Designing a small binder for a peanut-family MLP-like protein

A surface that mixes greasy side chains with charged ones poses an awkward chemical problem: a binder must cover the nonpolar parts while compensating every polar group it takes away from water. The site here, on MLP-like protein 43 isoform X7 from Arachis ipaensis, was such a mixture, and the binder was a 69-residue miniprotein. All structures and outcomes below were computed, and none reflects a measured affinity.

Target sequence: MAISGNISVEVVIQVPASKLFHILAKEFHNIQNICERVHGANLHEGDDWHCTDSVKHWTCHIDGKVITFKERIEAIDEEKKLIKYSIFDGDIGQNYKLFKDNVQVTETNNESASVKWTIEYEKINEDVKSPYGYLEFLEKSTIEVGDHLHKA

Starting binder: MIYVIEFNVKDKFKKKDVLEGVLKILLDVSEYIASLSSSSSLRVDIDVYEYDDDDDDVTVLIVIRVYRV

Modelled complex:
């Protein structure tokens, strides 16, 4: 019986990779003003929202309900356009022993980028569902960011 | 705007449980895929790969690609 797993979603956004990654790496605090499923996001630990080891408290609408969790930035690789996170506590910590996600932004051409979110997880028991709802939340929020950047 | 959404689900099962496990994963994903359909047509490609592990264990990779057409 599988308790741990790895799932991902990849979305192509018609925004240059550098512009998209800049939002994720330097303006991530602002997605609560862009994405309807993000109800709140506050810096919980650290001095800077966008540095390694900073911890944020998130309130999000996922799977038809409002949940909370904490997020720590584990690594930022600007050259690869990759950010790694640990997700813990709150509703996530109640169901998963391990919950890590990462985002990889990849240039597809001068005007578009691929955004790939990957979740690595270990459930507390086999009755816990795989985190498809969280992946959907990431996918739809990424599309909203792309739409926001595309509008005049 | 055309985009690709790809799910890569990797789980480990006992050989006797592989079919049930795969079907359960497909069912769990199907609710999300259904939420994607609305005013546009979707093409869904599903590939299932098995990799033998030790003894009676099998690692399964399910790749689901969803395209708007």
């Amino acid at each position: 019986m599988a308790i741990s797993g790895n799932i991902s979603v990849e979305v192509v956004i018609q925004v240059p990779a550098s512009k998209l990654f800049h939002i994720l790496a330097k303006e991530f605090h602002n997605i609560q003003n862009i994405c309807e499923r993000v109800h709140g996001a506050n810096l919980h630990e650290g001095d800077d929202w966008h540095c390694t080891d900073s911890v944020k408290h998130w309130t999000c609408h996922i799977d038809g309900k409002v949940i909370t969790f904490k997020e720590r930035i584990e690594a930022i690789d600007e050259e690869k356009k990759l950010i790694k996170y640990s997700i813990f506590d709150g509703d996530i910590g109640q169901n998963y022993k391990l919950f890590k996600d990462n985002v990889q932004v990849t240039e597809t051409n001068n005007e578009s980028a691929s955004v790939k979110w990957t979740i690595e997880y270990e459930k507390i028991n086999e009755d816990v569902k795989s985190p498809y709802g969280y992946l959907e939340f990431l996918e739809k929020s990424t599309i909203e960011v792309g739409d926001h950047l595309h509008k005049a | 705007m055309i985009y690709v959404i790809e799910f890569n689900v990797k789980d480990k099962f006992k050989k006797k449980d592989v079919l049930e496990g795969v079907l359960k994963i497909l069912l769990d994903v199907s609710e999300y895929i259904a939420s994607l359909s609305s005013s546009s047509s979707l093409r869904v490609d599903i590939d299932v790969y098995e990799y033998d592990d030790d003894d009676d264990d099998v690692t399964v990779l399910i790749v689901i690609r969803v395209y708007r057409v």

Target residues are labelled as such throughout, and all others belong to the binder. Each candidate was made from the working design, the best so far, and compared with it. The starting binder could not be placed reliably on the target, so its residues had no assignable contacts.

The first candidate combined Y3T/E6V/D45E, two swaps in the binder's first strand and one in its second. Predicted affinity was essentially unchanged. The placement remained uncertain, and the starting design was retained.

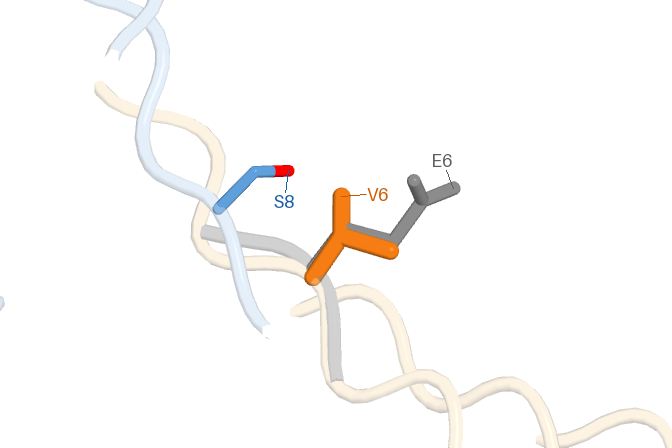
E6V near target S8, with the old binder laid onto the new pose; in close-ups the old side chain is gray, the new one orange and target residues blue. These views use one predicted model apiece and draw its polar contacts as dashes; the text goes by what most predictions agree on, which may be fewer bonds.

E6V/N8D/D11A rearranged the charges along the first strand. The calculation was indifferent to it, and again there was no dependable complex to interpret.

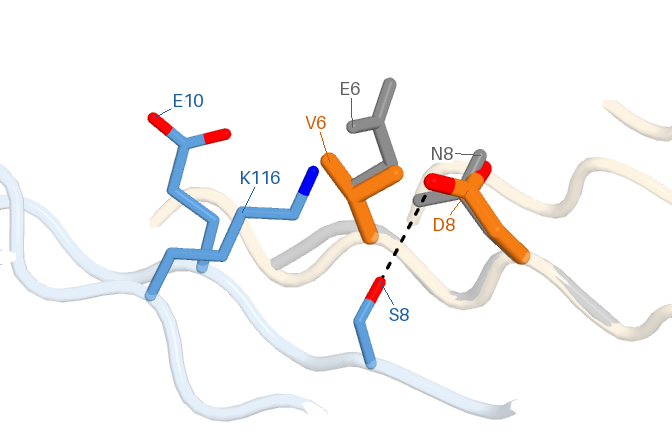
N8D and E6V with target S8, E10 and K116.

E6L/V9I/F13H altered that strand and the following loop. This was a poorer predicted binder. With neither design convincingly docked, contacts could not explain the difference.

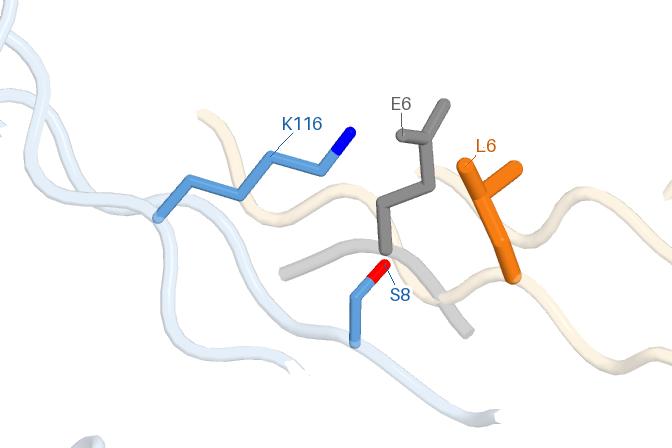
E6L with target S8 and K116, the old binder laid onto the new pose.

I5F put an aromatic ring on the first strand. Predicted affinity stayed about level, and the binder still had no settled position.

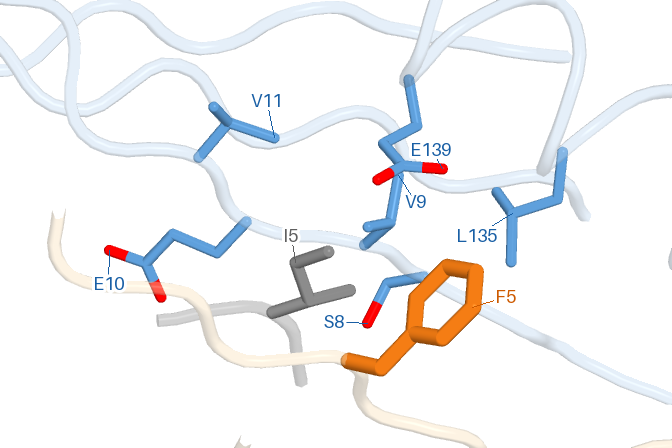
I5F with target S8, V9, E10, V11, L135 and E139.

V4Y/D11A/Y67K changed two first-strand residues and one in the third strand, none with known contacts. The modelled interface improved, and this became the working design. Y4 lay against target E10 and hydrogen-bonded to it backbone to backbone, A11 grazed target A2, and K67 made no persistent contact. The binder's first strand now ran antiparallel to the target's N-terminal strand, extending its sheet. Which swap brought this about could not be separated out.

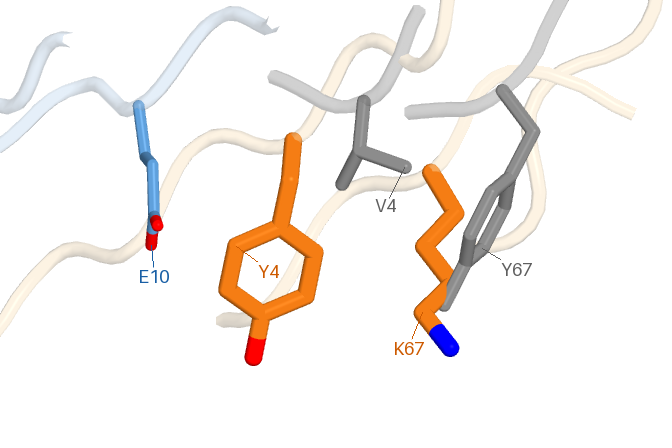
V4Y and Y67K with target E10.

M1Y/I5V/N8L replaced a methionine that brushed target V12, an isoleucine resting on target V9, and an asparagine whose backbone paired with target N6. The calculation disfavored it, and the docking became uncertain again. Shortening I5 may have weakened a nonpolar contact, though either other swap could have been responsible.

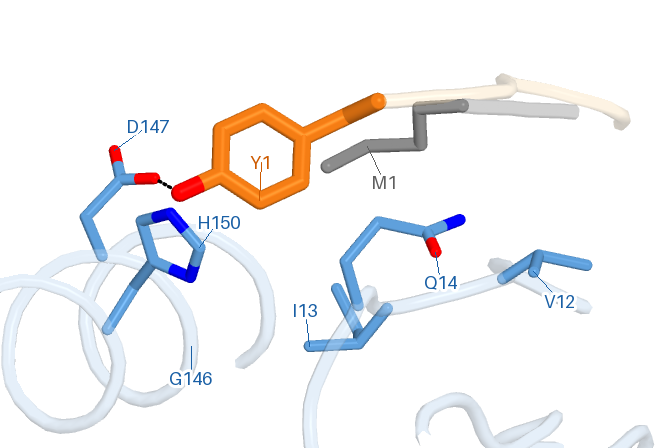
M1Y with target V12, Q14, D147 and H150.

E6V was then tried alone, at a residue whose backbone paired with target S8. Predicted affinity rose, and the swap was kept. V6 preserved the pairing, while I2 gained contact with target E10 and Y4 reached target V9 and E139. Y3 lost its hold on target V11 and E139. Removing a negative charge near target E10 plausibly helped, as might valine's preference for strands. The same swap had brought no gain in the earlier, undocked combinations.

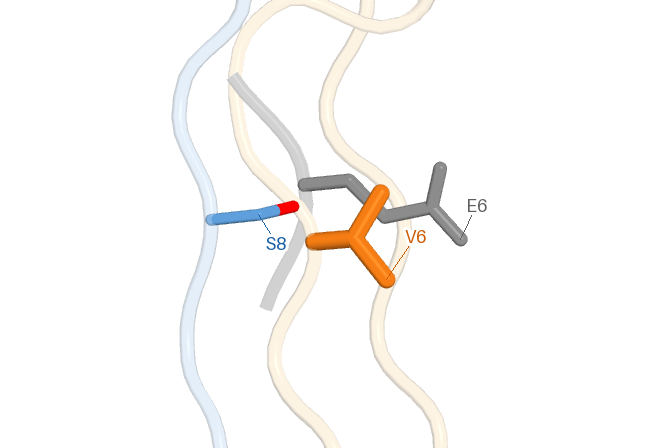
E6V with target S8.

Next came Y3T/V6K/F7L/R68K. Y3 only skimmed target E10, V6 paired with target S8, F7 sat against target I7 and Y132, and R68 formed a salt bridge with target E139. The modelled interface improved greatly, making this the working design. K6, L7 and K68 kept their predecessors' partners, and T3 hydrogen-bonded to target E139. Elsewhere, M1 met target I143, N8 added a hydrogen bond to the backbone of target N6, and D28 in the binder's helix bonded to target S130, while the recent gains at I2 and Y4 disappeared. Smaller side chains at 3 and 7 may have let the binder seat better, but this candidate alone could not apportion credit.

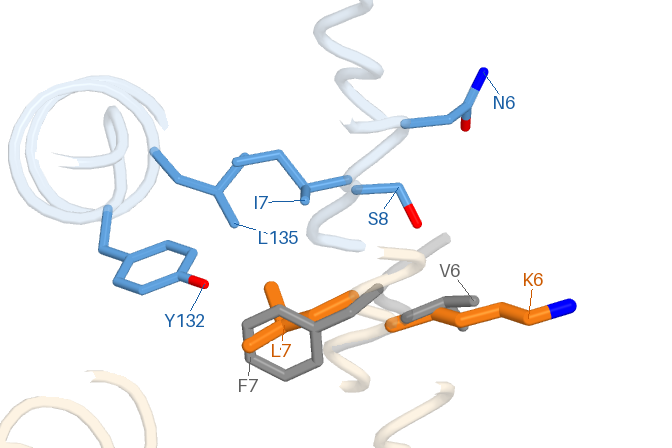
F7L and V6K with target N6, I7, S8, Y132 and L135.

K6F/L7F/N8E/D28A changed the residues paired with target S8 and N6, the leucine against target I7 and Y132, and the aspartate bonded to target S130. Predicted affinity fell steeply. No trustworthy placement survived, perhaps because the strand and helix contacts were disturbed together.

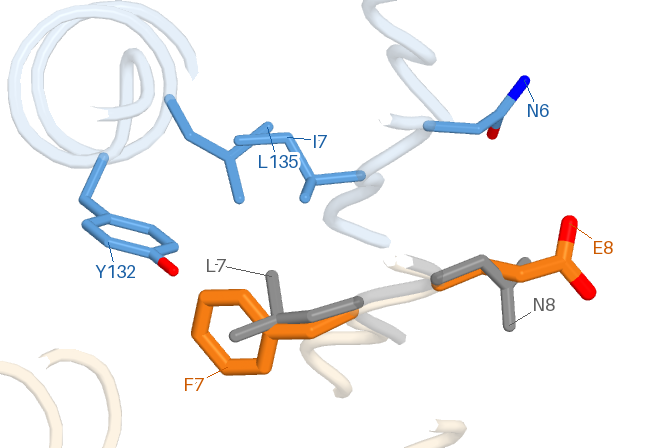
L7F and N8E with target N6, I7, Y132 and L135.

T3H/K6L/N8S replaced the threonine bonded to target E139 and the residues opposite target S8 and N6. It was strongly disfavored by the calculation. The strand slipped by two residues, so that L6 paired with target E10 and the new serine with target S8. H3 only brushed target V12 and I143, and V9 took over the contact with target I7 and Y132. Backbone bonds can form in several registers, and this one apparently suited the side chains less well.

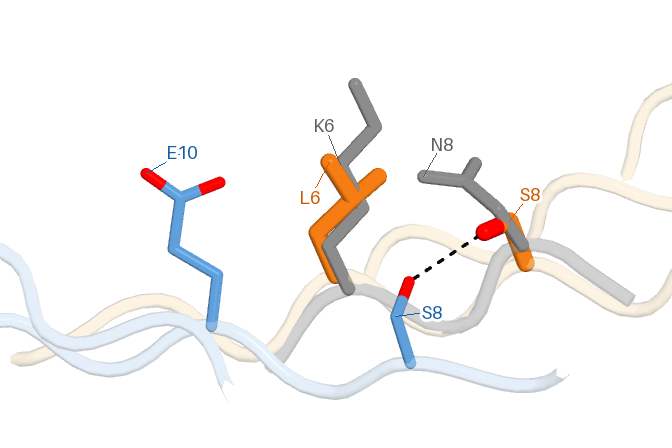
N8S and K6L with target S8 and E10, the old binder laid onto the new pose.

S35K lengthened a helix residue that had no lasting contact with the target. The modelled interface deteriorated. K35 formed a salt bridge with target D63, but D28 lost its bond to target S130. An exposed ion pair often gains little over hydration, and this one may have drawn the helix from a better position.

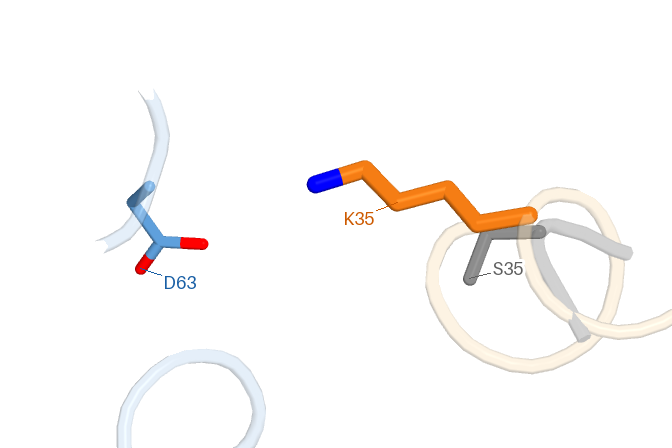
S35K with target D63.

In K6A/A11E/F13W, the outgoing lysine paired with target S8, the alanine grazed target A2 and I3, and the phenylalanine grazed target M1. The result was a much poorer predicted binder. The new residues made only glancing contacts, and backbone pairing was lost both at position 6 and between K10 and target S4. Alanine favors strands only weakly, so the sheet may have frayed, although E11 or W13 could also have interfered.

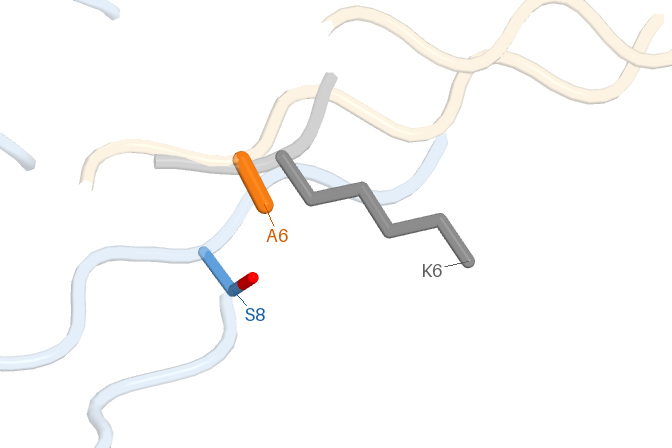
K6A with target S8.

T3E/N8Y/K14V altered the partners of target E139 and N6, plus a loop lysine with no regular contact. Predicted affinity dropped sharply. The binder shifted, with Y8 pairing with target S8, leaning on target K116 and hydrogen-bonding to target E10. Neither E3 nor V14 held the target, and K68 lost its salt bridge. Repulsion between E3 and target E139 was one plausible cause, and the bulk of Y8 another.

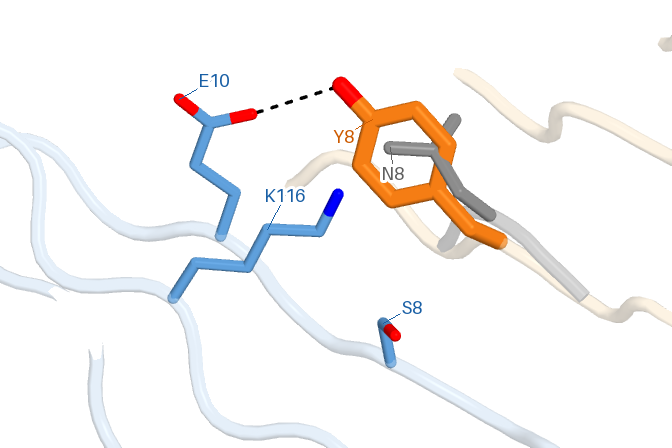
N8Y with target S8, E10 and K116, the old binder laid onto the new pose.

L7F alone restored the original ring where leucine touched target I7 and Y132. The modelled interface deteriorated markedly. F7 touched the same pair and E31 gained a salt bridge with target K129, but the hydrogen bonds from N8 to the target N6 backbone and from D28 to target S130 vanished. The rigid ring probably fitted this space less well, displacing its neighbors. This reversal suggested that F7L had contributed to the earlier large gain.

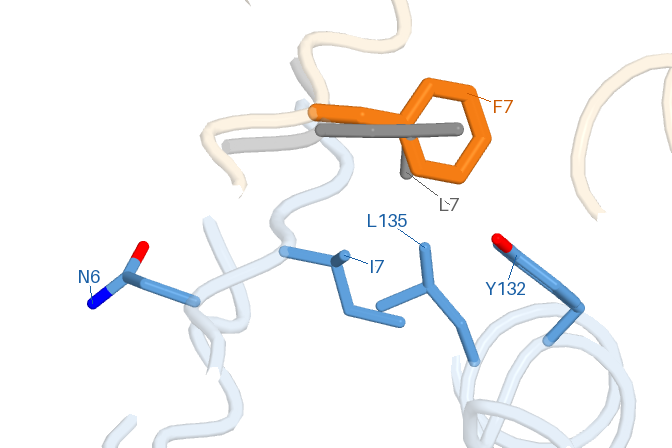
L7F with target N6, I7, Y132 and L135.

I2R/L7M/K10F changed that same leucine and two residues whose backbones paired with target V12 and S4. The calculation heavily disfavored it. Both pairings persisted, F10 added contact with target G5, and M7 still met target I7 and Y132. Yet the same N8 and D28 bonds were lost, with those residues making other contacts instead. That echoed L7F and hinted that leucine's shape mattered, though methionine was not tested alone.

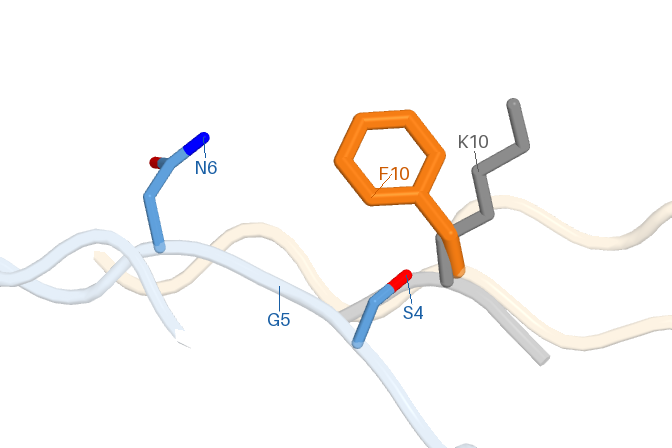
K10F with target S4, G5 and N6.

I5G/Y32H/L36R replaced the isoleucine on target V9, a helix tyrosine against target Y132, and a leucine at the fringe of target E139. This was a far poorer predicted binder, with no credible docking. All three swaps reduced nonpolar character, and glycine may also have loosened the strand.

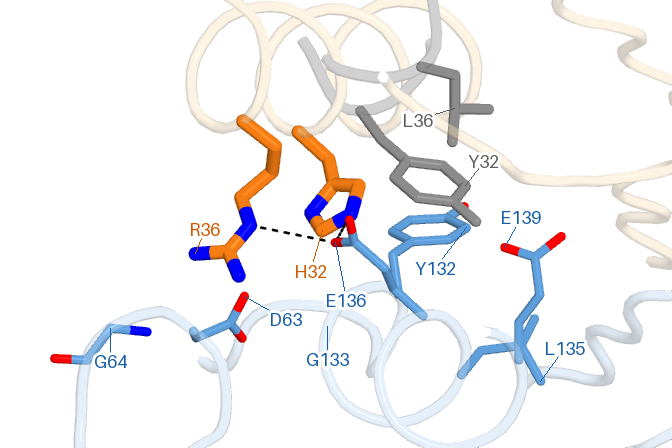
Y32H and L36R with target D63, Y132, L135, E136 and E139.

Y4R/K6R/K10L changed residues paired through their backbones with target E10, S8 and S4. Predicted affinity hardly moved, and the working design stayed. All three pairings survived, although N8 lost its extra bond to the target N6 backbone. These positions seemed to contribute mainly main chain, leaving some freedom in the side chain.

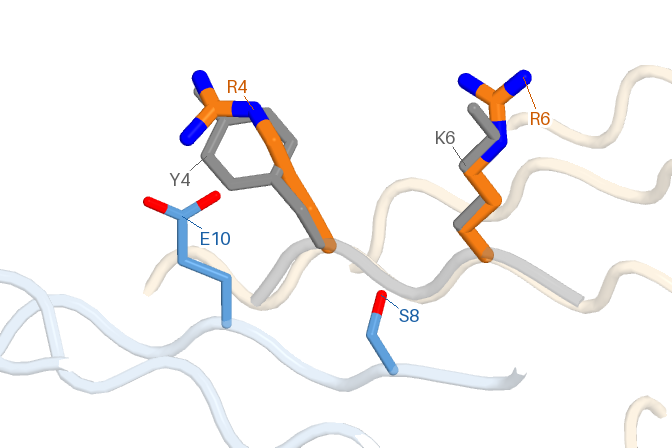
Y4R and K6R with target S8 and E10.

I5Y/N8D/F13P replaced the residues resting on target V9, bonded to target N6, and grazing target M1. The calculation favored it, and it was carried forward. Y5 kept the contact with target V9 and also reached target E139, hydrogen-bonding to it. D8 retained the backbone pairing, and P13 settled against target M1. In the helix, E20 met target M1 and K24 met target E126, though E20 also came close to that like charge. Tyrosine plausibly suited a spot bordered by both a nonpolar residue and a carboxylate, but the three swaps were not separated.

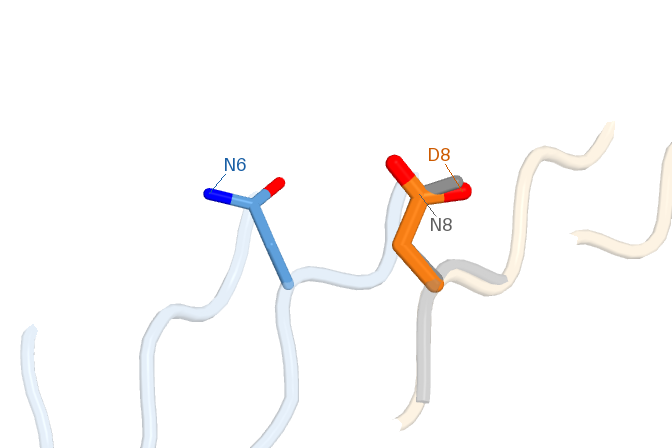
N8D with target N6.

D8E/E20A/D28L altered three acids. D8 paired with target N6, E20 lay against target M1 near target E126, and D28 by now formed a salt bridge with target K123, touched target K129 and hydrogen-bonded to target S130. Predicted affinity fell a long way, and the placement became unreliable. Losing the polar network around D28 probably outweighed any relief of repulsion at E20, although both candidates that replaced D28 also carried E8.

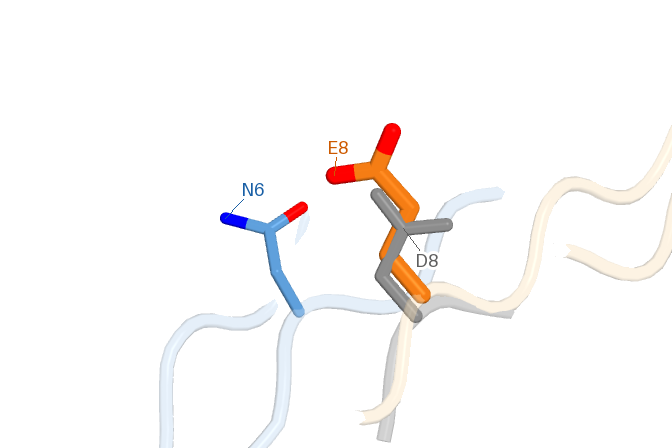
D8E with target N6.

The best design overall was therefore the one made by I5Y/N8D/F13P, which also inherited Y3T/V4Y/E6K/F7L/D11A/Y67K/R68K relative to the start. It was a far better predicted binder than the starting sequence, with a confidently modelled interface.

Final binder: MITYYKLDVKAKPKKKDVLEGVLKILLDVSEYIASLSSSSSLRVDIDVYEYDDDDDDVTVLIVIRVKKV

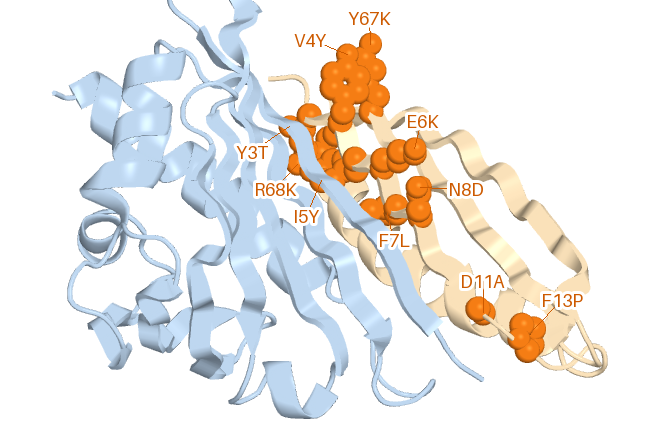
The final complex, with the target pale blue, the binder pale orange and side chains that differ from the start shown as orange spheres.

For this target, the predictions favored a strand that extended the sheet in a particular register, with binder positions 4, 6, 8, 10 and 12 opposite target E10, S8, N6, S4 and A2. Positions 4, 6 and 10 allowed some variety, and glutamate at 6 was better removed. The intervening side chains supplied the fit: leucine at 7 against target I7 and Y132, and, in the best design, tyrosine at 5 spanning target V9 and E139. Asparagine or aspartate at 8 accompanied every gain.

Around that strand, the favored model placed nonpolar M1 against target V11 and I143, P13 against target M1, and V29 and Y32 against target Y132. Complementary charges completed it, with K24 at target E126 and D127, D28 at target K123 and S130, E31 at target K129, and K68 at target E139. Most of these were never tested singly. The clearest things to avoid were phenylalanine at 7 and lysine at 35, each disfavored alone despite adding a salt bridge. The predictions also argued against combinations that shifted the strand register, shrank the side chain at 5, or cost D28 its polar partners.